The target is a Phd/YefM family antitoxin from a type II toxin-antitoxin system of Pantoea.

Target sequence: MNTVNSRAARDTWAATLDAALVEPIEVTRNGGKESVVMLSKSEFESLKRIQLEKDMDYILDRHANTFKALADR

Starting nanobody, numbered sequentially along the chain: QVQLVESGGGLVQAGGSLRLSCAVSGRTSSTAALGWFRQAPGKEREFVATILSYSDRSLYADSVKGRFTISRDTAKNMVFLQMNSLKIEDTALYYCAVDREISLSISTSPSDYDYWGQGTQVTVSS

Structure prediction before any mutation:
């Protein structure tokens, strides 16, 4: 993930936005403040979806093991 | 939980092309990244290329940029590696691997990949 400081991002704002459409960009801040990540809206929505799918898979896997144990009784 | 089967390896002359395929099955809905690694005799396993499962964003090792193209077919749960302009130094056992950890950064470390295939041999001759 490419990193740019806040001043550089401001000075090249349009280019920074275009770069964020290609891959996520970390924007660092002075004074030890937490960094900010810029990414495309479409990638953000996709990340939300895949996290939900991962959570559902975990739940289903746990229930499958329970059903298998009960069936073996 | 996730099974990977590589195919498409073989013997090819330098300057030639091969297309590797990786069939991904099992619990594939939470797969975050699908990568290709390779290991030559006497060397450590090294990164070749990775593509995200949820976008077209990809990363290549410098040694293969411009010659290799990674792609995926989400509907078929397949990942491909198109290898063009092959060189003798591309000779290796090629592995398909899956990283299930969701991250904004694409990992190039083999240790970050959870599941591995058996490998398919690519041999480039002069």
């Amino acid at each position: 993930m490419n990193t740019v400081n806040s001043r550089a991002a401001r000075d090249t704002w349009a280019a920074t936005l275009d770069a964020a459409l290609v891959e996520p960009i970390e924007v660092t801040r002075n004074g030890g403040k937490e960094s900010v990540v810029m990414l495309s809206k479409s990638e953000f929505e996709s990340l939300k979806r895949i996290q939900l799918e991962k959570d559902m898979d975990y739940i289903l896997d746990r229930h499958a093991n329970t059903f298998k144990a009960l069936a073996d009784r | 939980q996730v099974q990977l089967v590589e195919s498409g390896g073989g013997l090819v002359q330098a300057g030639g092309s091969l297309r590797l395929s990786c069939a991904v099955s099992g619990r594939t809905s939470s797969t975050a990244a699908l990568g290709w690694f390779r290991q030559a005799p006497g060397k450590e396993r090294e990164f070749v290329a990775t593509i995200l499962s949820y976008s077209d964003r990809s990363l290549y090792a410098d040694s293969v940029k411009g010659r290799f193209t990674i792609s995926r077919d989400t509907a078929k749960n397949m990942v491909f590696l198109q290898m063009n302009s092959l060189k003798i130094e591309d000779t290796a056992l090629y592995y398909c691997a899956v990283d299930r950890e969701i991250s904004l950064s694409i990992s190039t470390s083999p240790s970050d990949y959870d599941y591995w295939g058996q490998g398919t041999q690519v041999t480039v001759s002069s």

All structures here, and all judgments of whether a mutation helps, harms or preserves binding, are computed rather than measured.

## Variant 1: position 104

Mutating Leu104 to Phe in the binder's CDR3 is predicted to weaken binding. The leucine rests against target Pro24 and Leu47. Phenylalanine is also hydrophobic, though larger, but the variant cannot be placed reliably on the target, so the cause is unclear. The starting design remains the parent sequence.

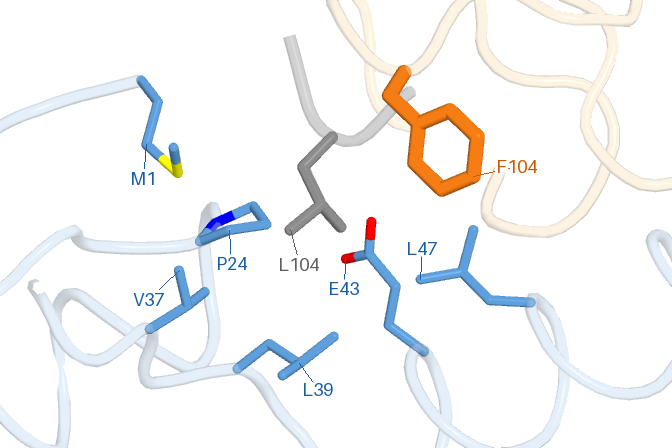
Leu104 to Phe, overlaid on the parent's pose, with the old side chain gray, the new one orange and target residues, including Pro24 and Leu47, blue. Each close-up shows one of several predicted models, with close polar atoms joined by dashes; the text counts only contacts that most of the models share.

## Variant 2: positions 31 and 101

Together, Thr31 to Ile in CDR1 and Glu101 to Asp in CDR3 are expected to enhance affinity. Residue 31 only grazes target Ile50 in either form. Glu101 hardly meets target Lys54, whereas Asp101 forms a salt bridge with it, suggesting that the shorter side chain positions its charge better, although neither mutation is tested alone.

Binder Ser29 and Ser30 also gain contact with target Glu53, and Ser30 hydrogen-bonds to target Asp57, while binder Arg57 leaves target Pro24. Both mutations enter the parent sequence.

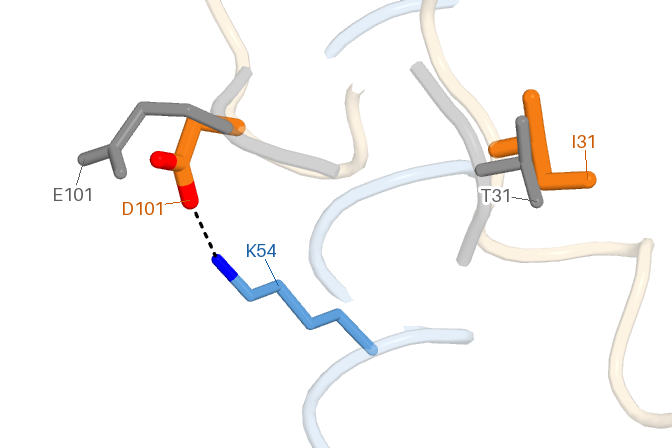
Glu101 to Asp and Thr31 to Ile, with target Lys54.

## Variant 3: positions 54 and 105

With Tyr54 to Phe in CDR2 and Ser105 to Thr in CDR3, predicted binding is greatly reduced. In the parent, Tyr54 hydrogen-bonds to target Glu43 and lies along the helix bearing Ser46, Leu47 and Ile50. Binder Ser105 bonds to the backbone of target Met1. Losing the tyrosine hydroxyl may matter, but the variant has no dependable pose, and threonine's extra methyl could contribute.

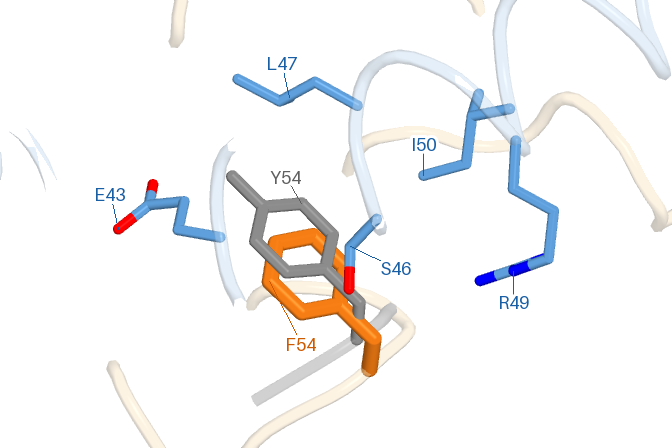
Tyr54 to Phe, overlaid on the parent's pose beside target Glu43, Ser46, Leu47 and Ile50.

## Variant 4: positions 29 and 100

Combining Ser29 to Tyr in CDR1 with Arg100 to Lys in CDR3 is expected to reduce affinity. Tyr29 keeps contact with target Glu53 and adds packing and a hydrogen bond at target Asp57. However, Arg100's salt bridge to that aspartate gives way to a backbone hydrogen bond with target Lys54, and binder Arg27 and Ser30 lose their hydrogen bonds to the aspartate. These losses may outweigh the gains, which include packing on target Pro24 and Leu47.

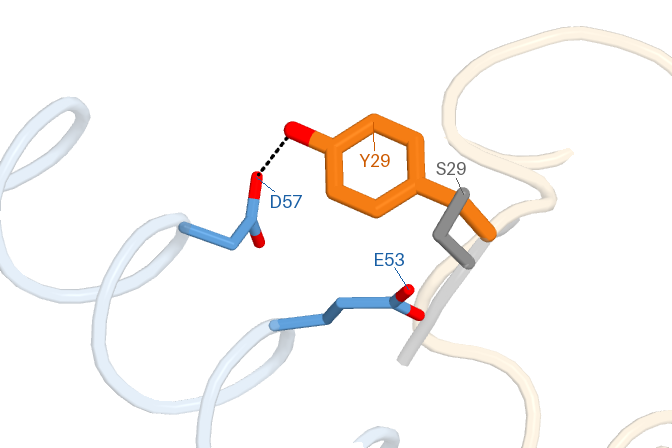
Ser29 to Tyr, with target Glu53 and Asp57.

## Variant 5: positions 54 and 104

Tyr54 to Thr with Leu104 to Tyr is predicted to weaken binding sharply, and no trustworthy complex emerges. Threonine is probably too short to replace the ring along the target helix. Meanwhile, a polar hydroxyl arrives where the parent's Leu104 meets nonpolar target Met1, Pro24 and Val37. Either change could be responsible.

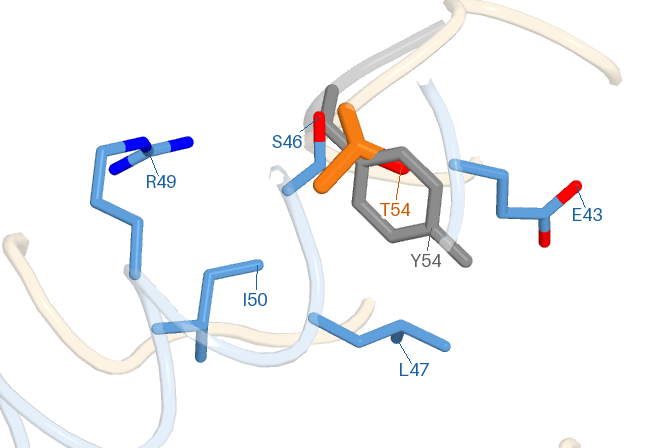
Tyr54 to Thr, superimposed on the parent's pose near target Glu43, Leu47 and Ile50.

## Variant 6: position 30

Predicted binding is much reduced by Ser30 to Pro in CDR1. The serine sits against target Glu53 and Lys54 and hydrogen-bonds to target Asp57. Proline has neither a hydroxyl nor a backbone NH to donate that bond, and it may reshape the loop, though the variant's placement is uncertain.

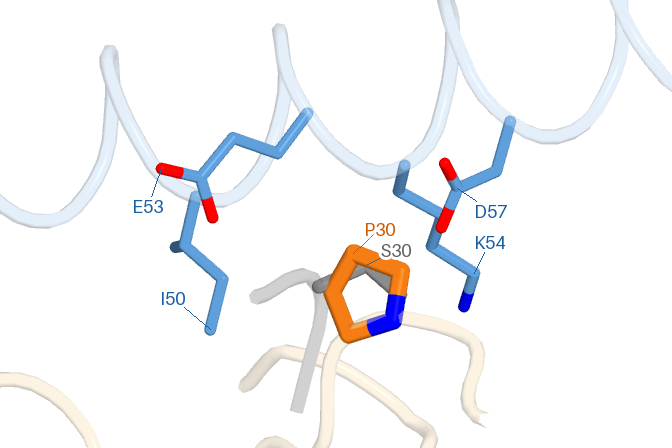
Ser30 to Pro, with target Glu53, Lys54 and Asp57.

## Variant 7: position 57

Arg57 to Phe in CDR2 is expected to reduce affinity substantially. The arginine touches target Glu23 and forms a salt bridge with target Glu43. No reliable pose results, but an uncharged ring seems a poor partner for these acidic residues.

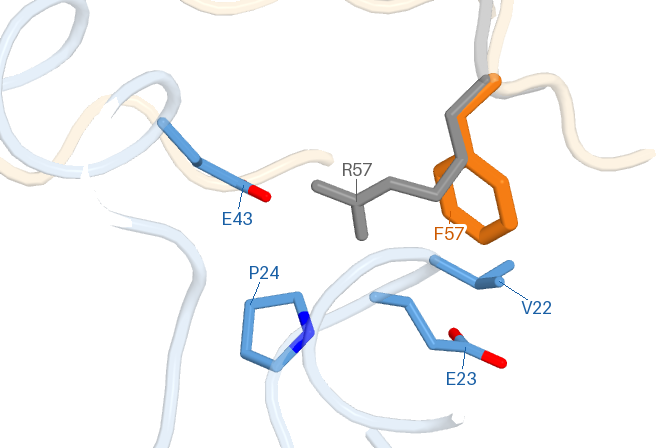
Arg57 to Phe, overlaid on the parent's pose near target Glu23 and Glu43.

## Variant 8: position 104

Changing Leu104 to Glu is predicted to weaken binding severely. Leucine occupies the hydrophobic patch of target Met1, Pro24 and Val37, where burying a carboxylate would probably cost hydration with little in return. The new contacts cannot be assigned with confidence.

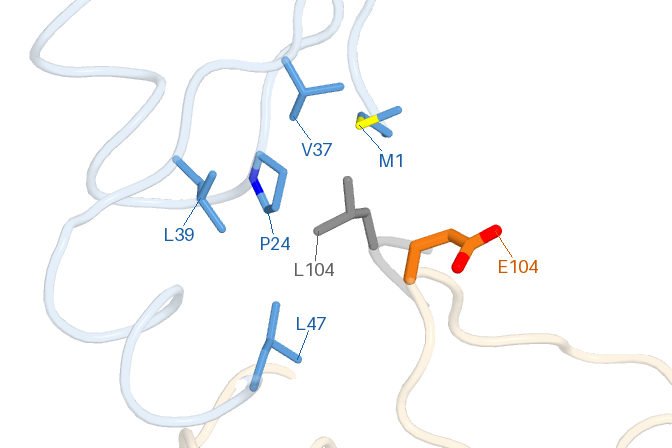
Leu104 to Glu, set on the parent's pose among target Met1, Pro24 and Val37.

## Variant 9: position 57

With Arg57 to Asn, predicted binding is strongly reduced and the binding mode is unresolved. Asparagine is polar, but it is short and neutral and cannot reproduce the salt bridge to target Glu43. Alongside the phenylalanine result, this suggests that the position needs charge, reach or both.

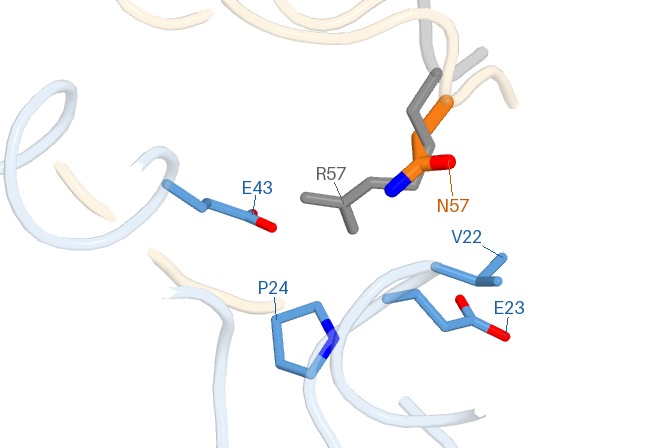
Arg57 to Asn, with target Val22, Glu23 and Glu43.

## Variant 10: positions 100 and 102

The CDR3 mutations Arg100 to Leu and Ile102 to Phe are expected to reduce affinity greatly. The first removes the charge that pairs with target Asp57. The second puts a bulky ring where isoleucine fits against target Leu47, Ile50 and Gln51. Their effects cannot be separated, and there is no credible pose to consult.

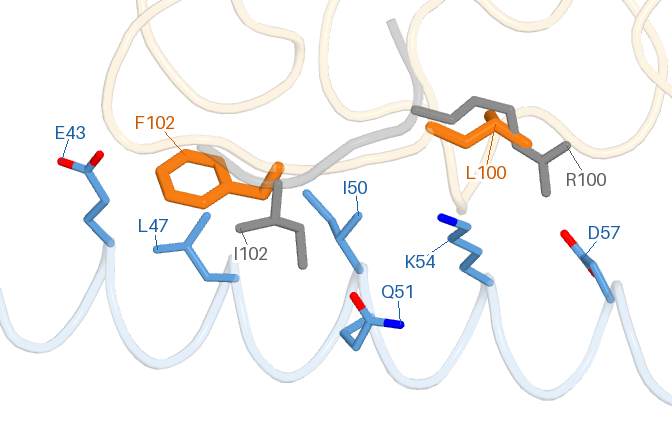
Arg100 to Leu and Ile102 to Phe, with target Leu47, Ile50, Gln51 and Asp57.

## Variant 11: position 104

Leu104 to Val is predicted to weaken binding markedly. Valine is hydrophobic but shorter, and branches nearer the backbone, so it may fail to reach target Met1, Pro24 and Val37 as leucine does. The modelled complex is too uncertain to confirm this.

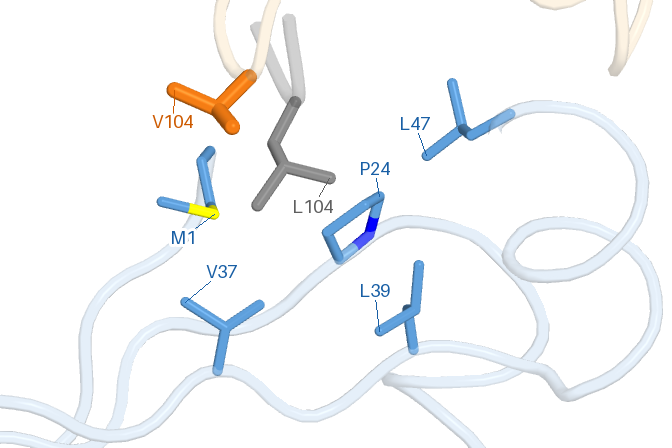
Leu104 to Val, overlaid on the parent's pose by target Met1, Pro24 and Val37.

## Variant 12: positions 101 and 104

When Asp101 to Asn accompanies Leu104 to Arg, predicted binding is heavily reduced. Asparagine gives up the charge that pairs with target Lys54, and arginine brings a charge to the nonpolar patch around target Pro24. Both are plausible costs, although the variant has no well-defined placement.

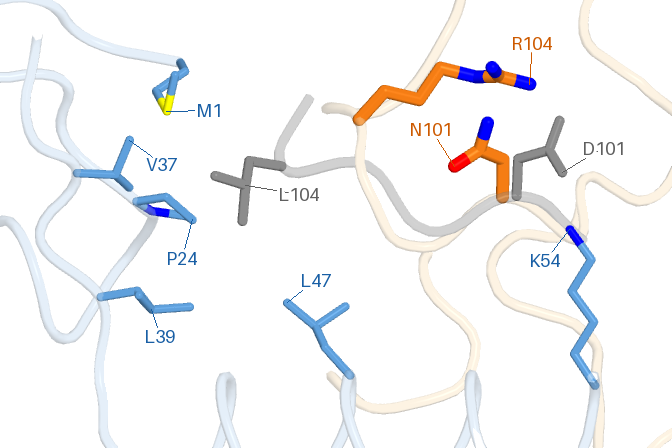
Asp101 to Asn and Leu104 to Arg, laid on the parent's pose with target Pro24, Val37 and Lys54.

## Variant 13: position 27

Arg27 to Ser in CDR1 is expected to reduce affinity by a wide margin. The arginine lies against target Asp57, hydrogen-bonds to its backbone and forms a salt bridge with target Asp61. Small, neutral serine is unlikely to span these two acidic helix residues, though its own contacts remain undetermined.

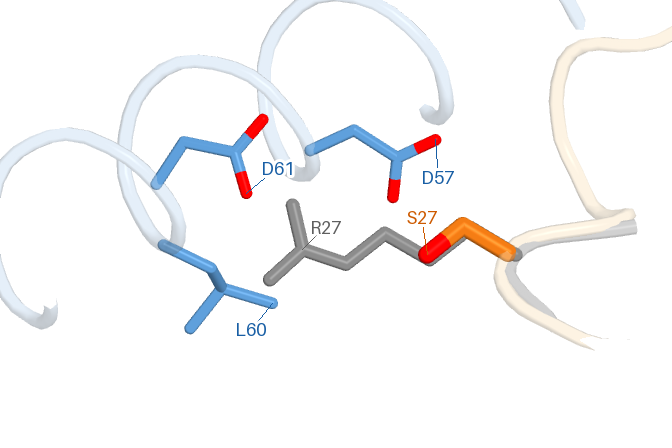
Arg27 to Ser, superimposed on the parent's pose near target Asp57, Leu60 and Asp61.

## Variant 14: position 54

Predicted binding is reduced by Tyr54 to His. Histidine preserves the hydrogen bond to target Glu43 and the packing on target Glu43, Ser46, Leu47 and Ile50, so local contacts do not explain the result. Elsewhere, binder Leu104 loses target Val37, and binder Ser105 loses its bond to the backbone of target Met1. Perhaps the smaller ring shifts how the nanobody sits.

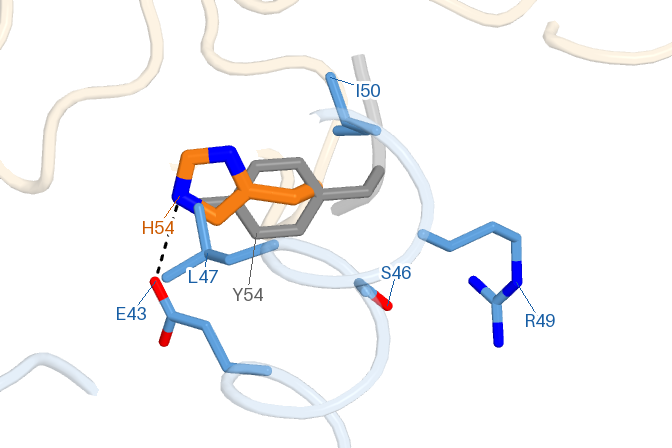
Tyr54 to His, with target Glu43, Ser46, Leu47 and Ile50.

## Variant 15: positions 29 and 104

Ser29 to Arg together with Leu104 to Phe is predicted to strengthen binding. Arg29 adds a salt bridge to the existing contact with target Glu53. Phe104 retains target Met1, Pro24 and Val37 and extends to Leu39 and Leu47, covering more of the hydrophobic patch, while binder Ile102 loses target Gln51.

Phe104 alone was unfavorable in the starting design, so the gain may come from Arg29, or the ring may suit only this altered background. Both mutations join the parent sequence.

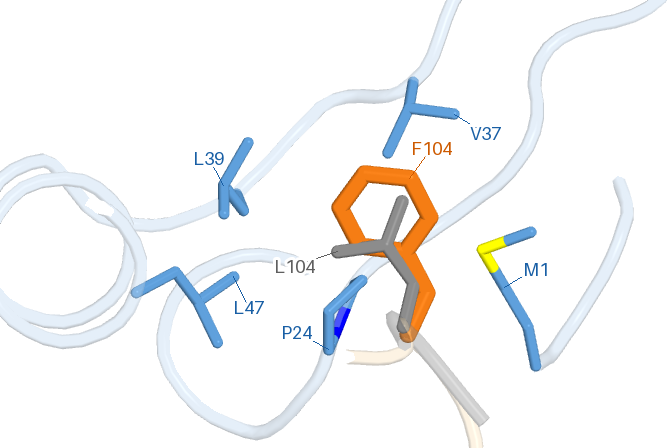
Leu104 to Phe, with target Met1, Pro24, Val37, Leu39 and Leu47.

## Variant 16: position 53

In CDR2, Ser53 to Pro is expected to reduce affinity sharply. Serine only brushes target Ile50, and proline makes no stable contact. However, binder Tyr54 loses its hydrogen bond to target Glu43, and binder Arg27 loses its bond to the backbone of target Asp57. A residue with little contact can still matter, probably here by shaping the loop.

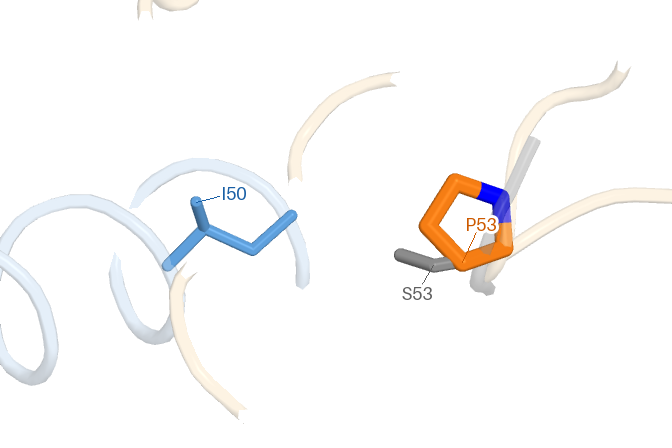
Ser53 to Pro, with target Ile50.

## Variant 17: positions 32 and 57

Pairing Ala32 to Val in CDR1 with Arg57 to Met leaves predicted binding greatly reduced. Valine, like alanine, scarcely reaches target Ile50. Met57 still touches target Glu23 but loses arginine's salt bridge to target Glu43 and its hydrogen bond, present in the current parent, to the backbone of target Val22.

Binder Arg27 also loses its bond to the target backbone, while binder Arg100 and Ile102 gain contacts with target Lys54 and Gln51. Lost charge would fit the other results at position 57, though valine may contribute.

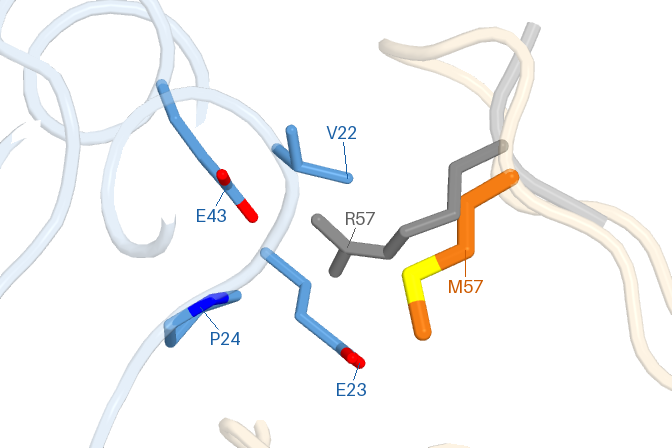
Arg57 to Met, with target Val22, Glu23 and Glu43.

## Variant 18: positions 29 and 54

Arg29 to Tyr plus Tyr54 to Phe is predicted to weaken binding drastically. The mutations remove the charge that pairs with target Glu53 and the hydroxyl available to bond with target Glu43. Either loss could matter, and no convincing pose is found.

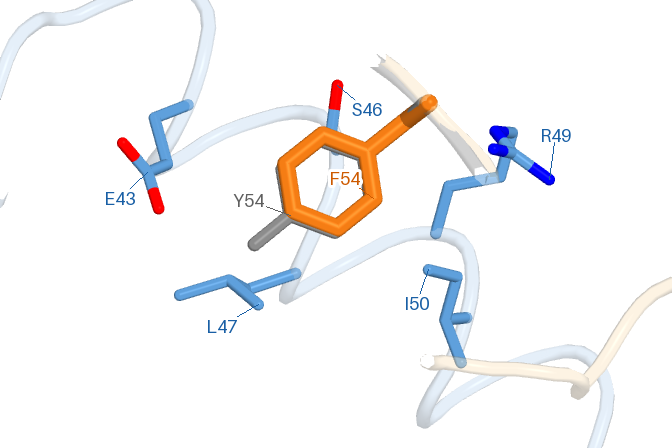
Tyr54 to Phe, overlaid on the parent's pose beside target Glu43, Leu47 and Ile50.

## Variant 19: position 32

Ala32 to Phe is expected to enhance affinity. Where alanine only skims target Ile50, the ring packs against target Leu47, which binder Tyr54, Ile102 and Phe104 also touch. It plausibly fills spare room in this hydrophobic cluster. Binder Ser105 trades its hydrogen bond with target Met1 for packing on it. The mutation is kept.

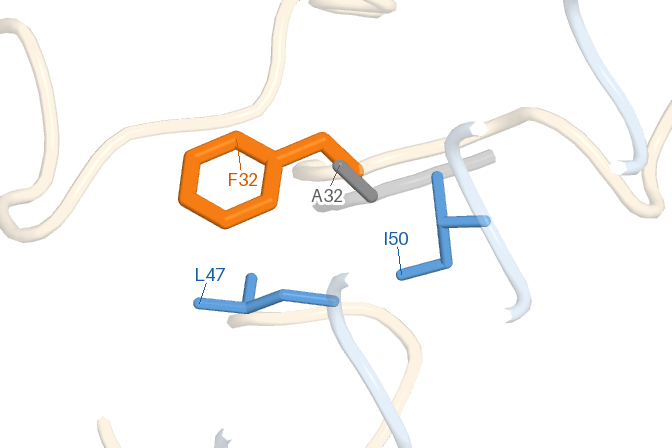
Ala32 to Phe, with target Leu47 and Ile50.

## The resulting design

Variant 19 is the best design overall, with predicted binding greatly improved over the start. It carries Ser29 to Arg, Thr31 to Ile, Ala32 to Phe, Glu101 to Asp and Leu104 to Phe.

Final sequence: QVQLVESGGGLVQAGGSLRLSCAVSGRTRSIFALGWFRQAPGKEREFVATILSYSDRSLYADSVKGRFTISRDTAKNMVFLQMNSLKIEDTALYYCAVDRDISFSISTSPSDYDYWGQGTQVTVSS

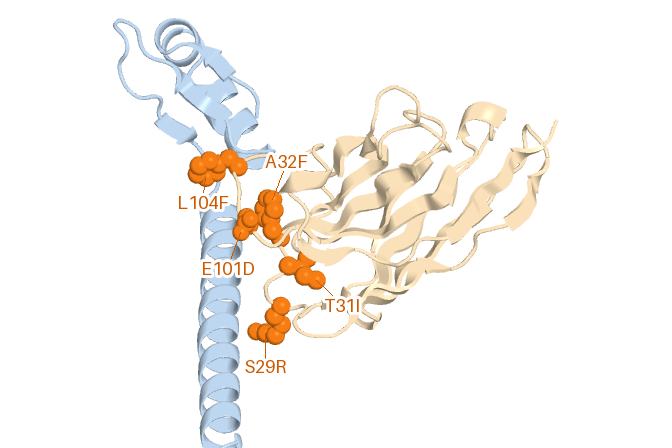
The final complex, with the target pale blue, the binder pale orange and side chains that differ from the start as orange spheres.

## What this target wants

The predictions favor a binder that matches the target's charges around a hydrophobic center. Along the target helix, binder Arg27 pairs with Asp57 and Asp61, binder Arg29 with Glu53, and binder Arg100 with Asp57, which also accepts a hydrogen bond from binder Ser30. A short acidic side chain at binder position 101 complements target Lys54. Target Glu43 is held by binder Arg57, which outperforms every neutral replacement tried, and by binder Tyr54, where a large ring that can hydrogen-bond appears best.

At the center, the predictions favor Phe32 and Ile102 on the binder against target Leu47. Binder position 104 suits a sizeable nonpolar side chain facing target Met1, Pro24 and Val37: leucine or, in the final context, phenylalanine.

The changes they disfavor in the binder are removing arginine at 27 or 57, replacing Tyr54, introducing proline at 30 or 53, and putting a charged or shorter side chain at 104. The preferences at 29, 100, 101 and 102 are less certain, because those positions change only alongside another mutation.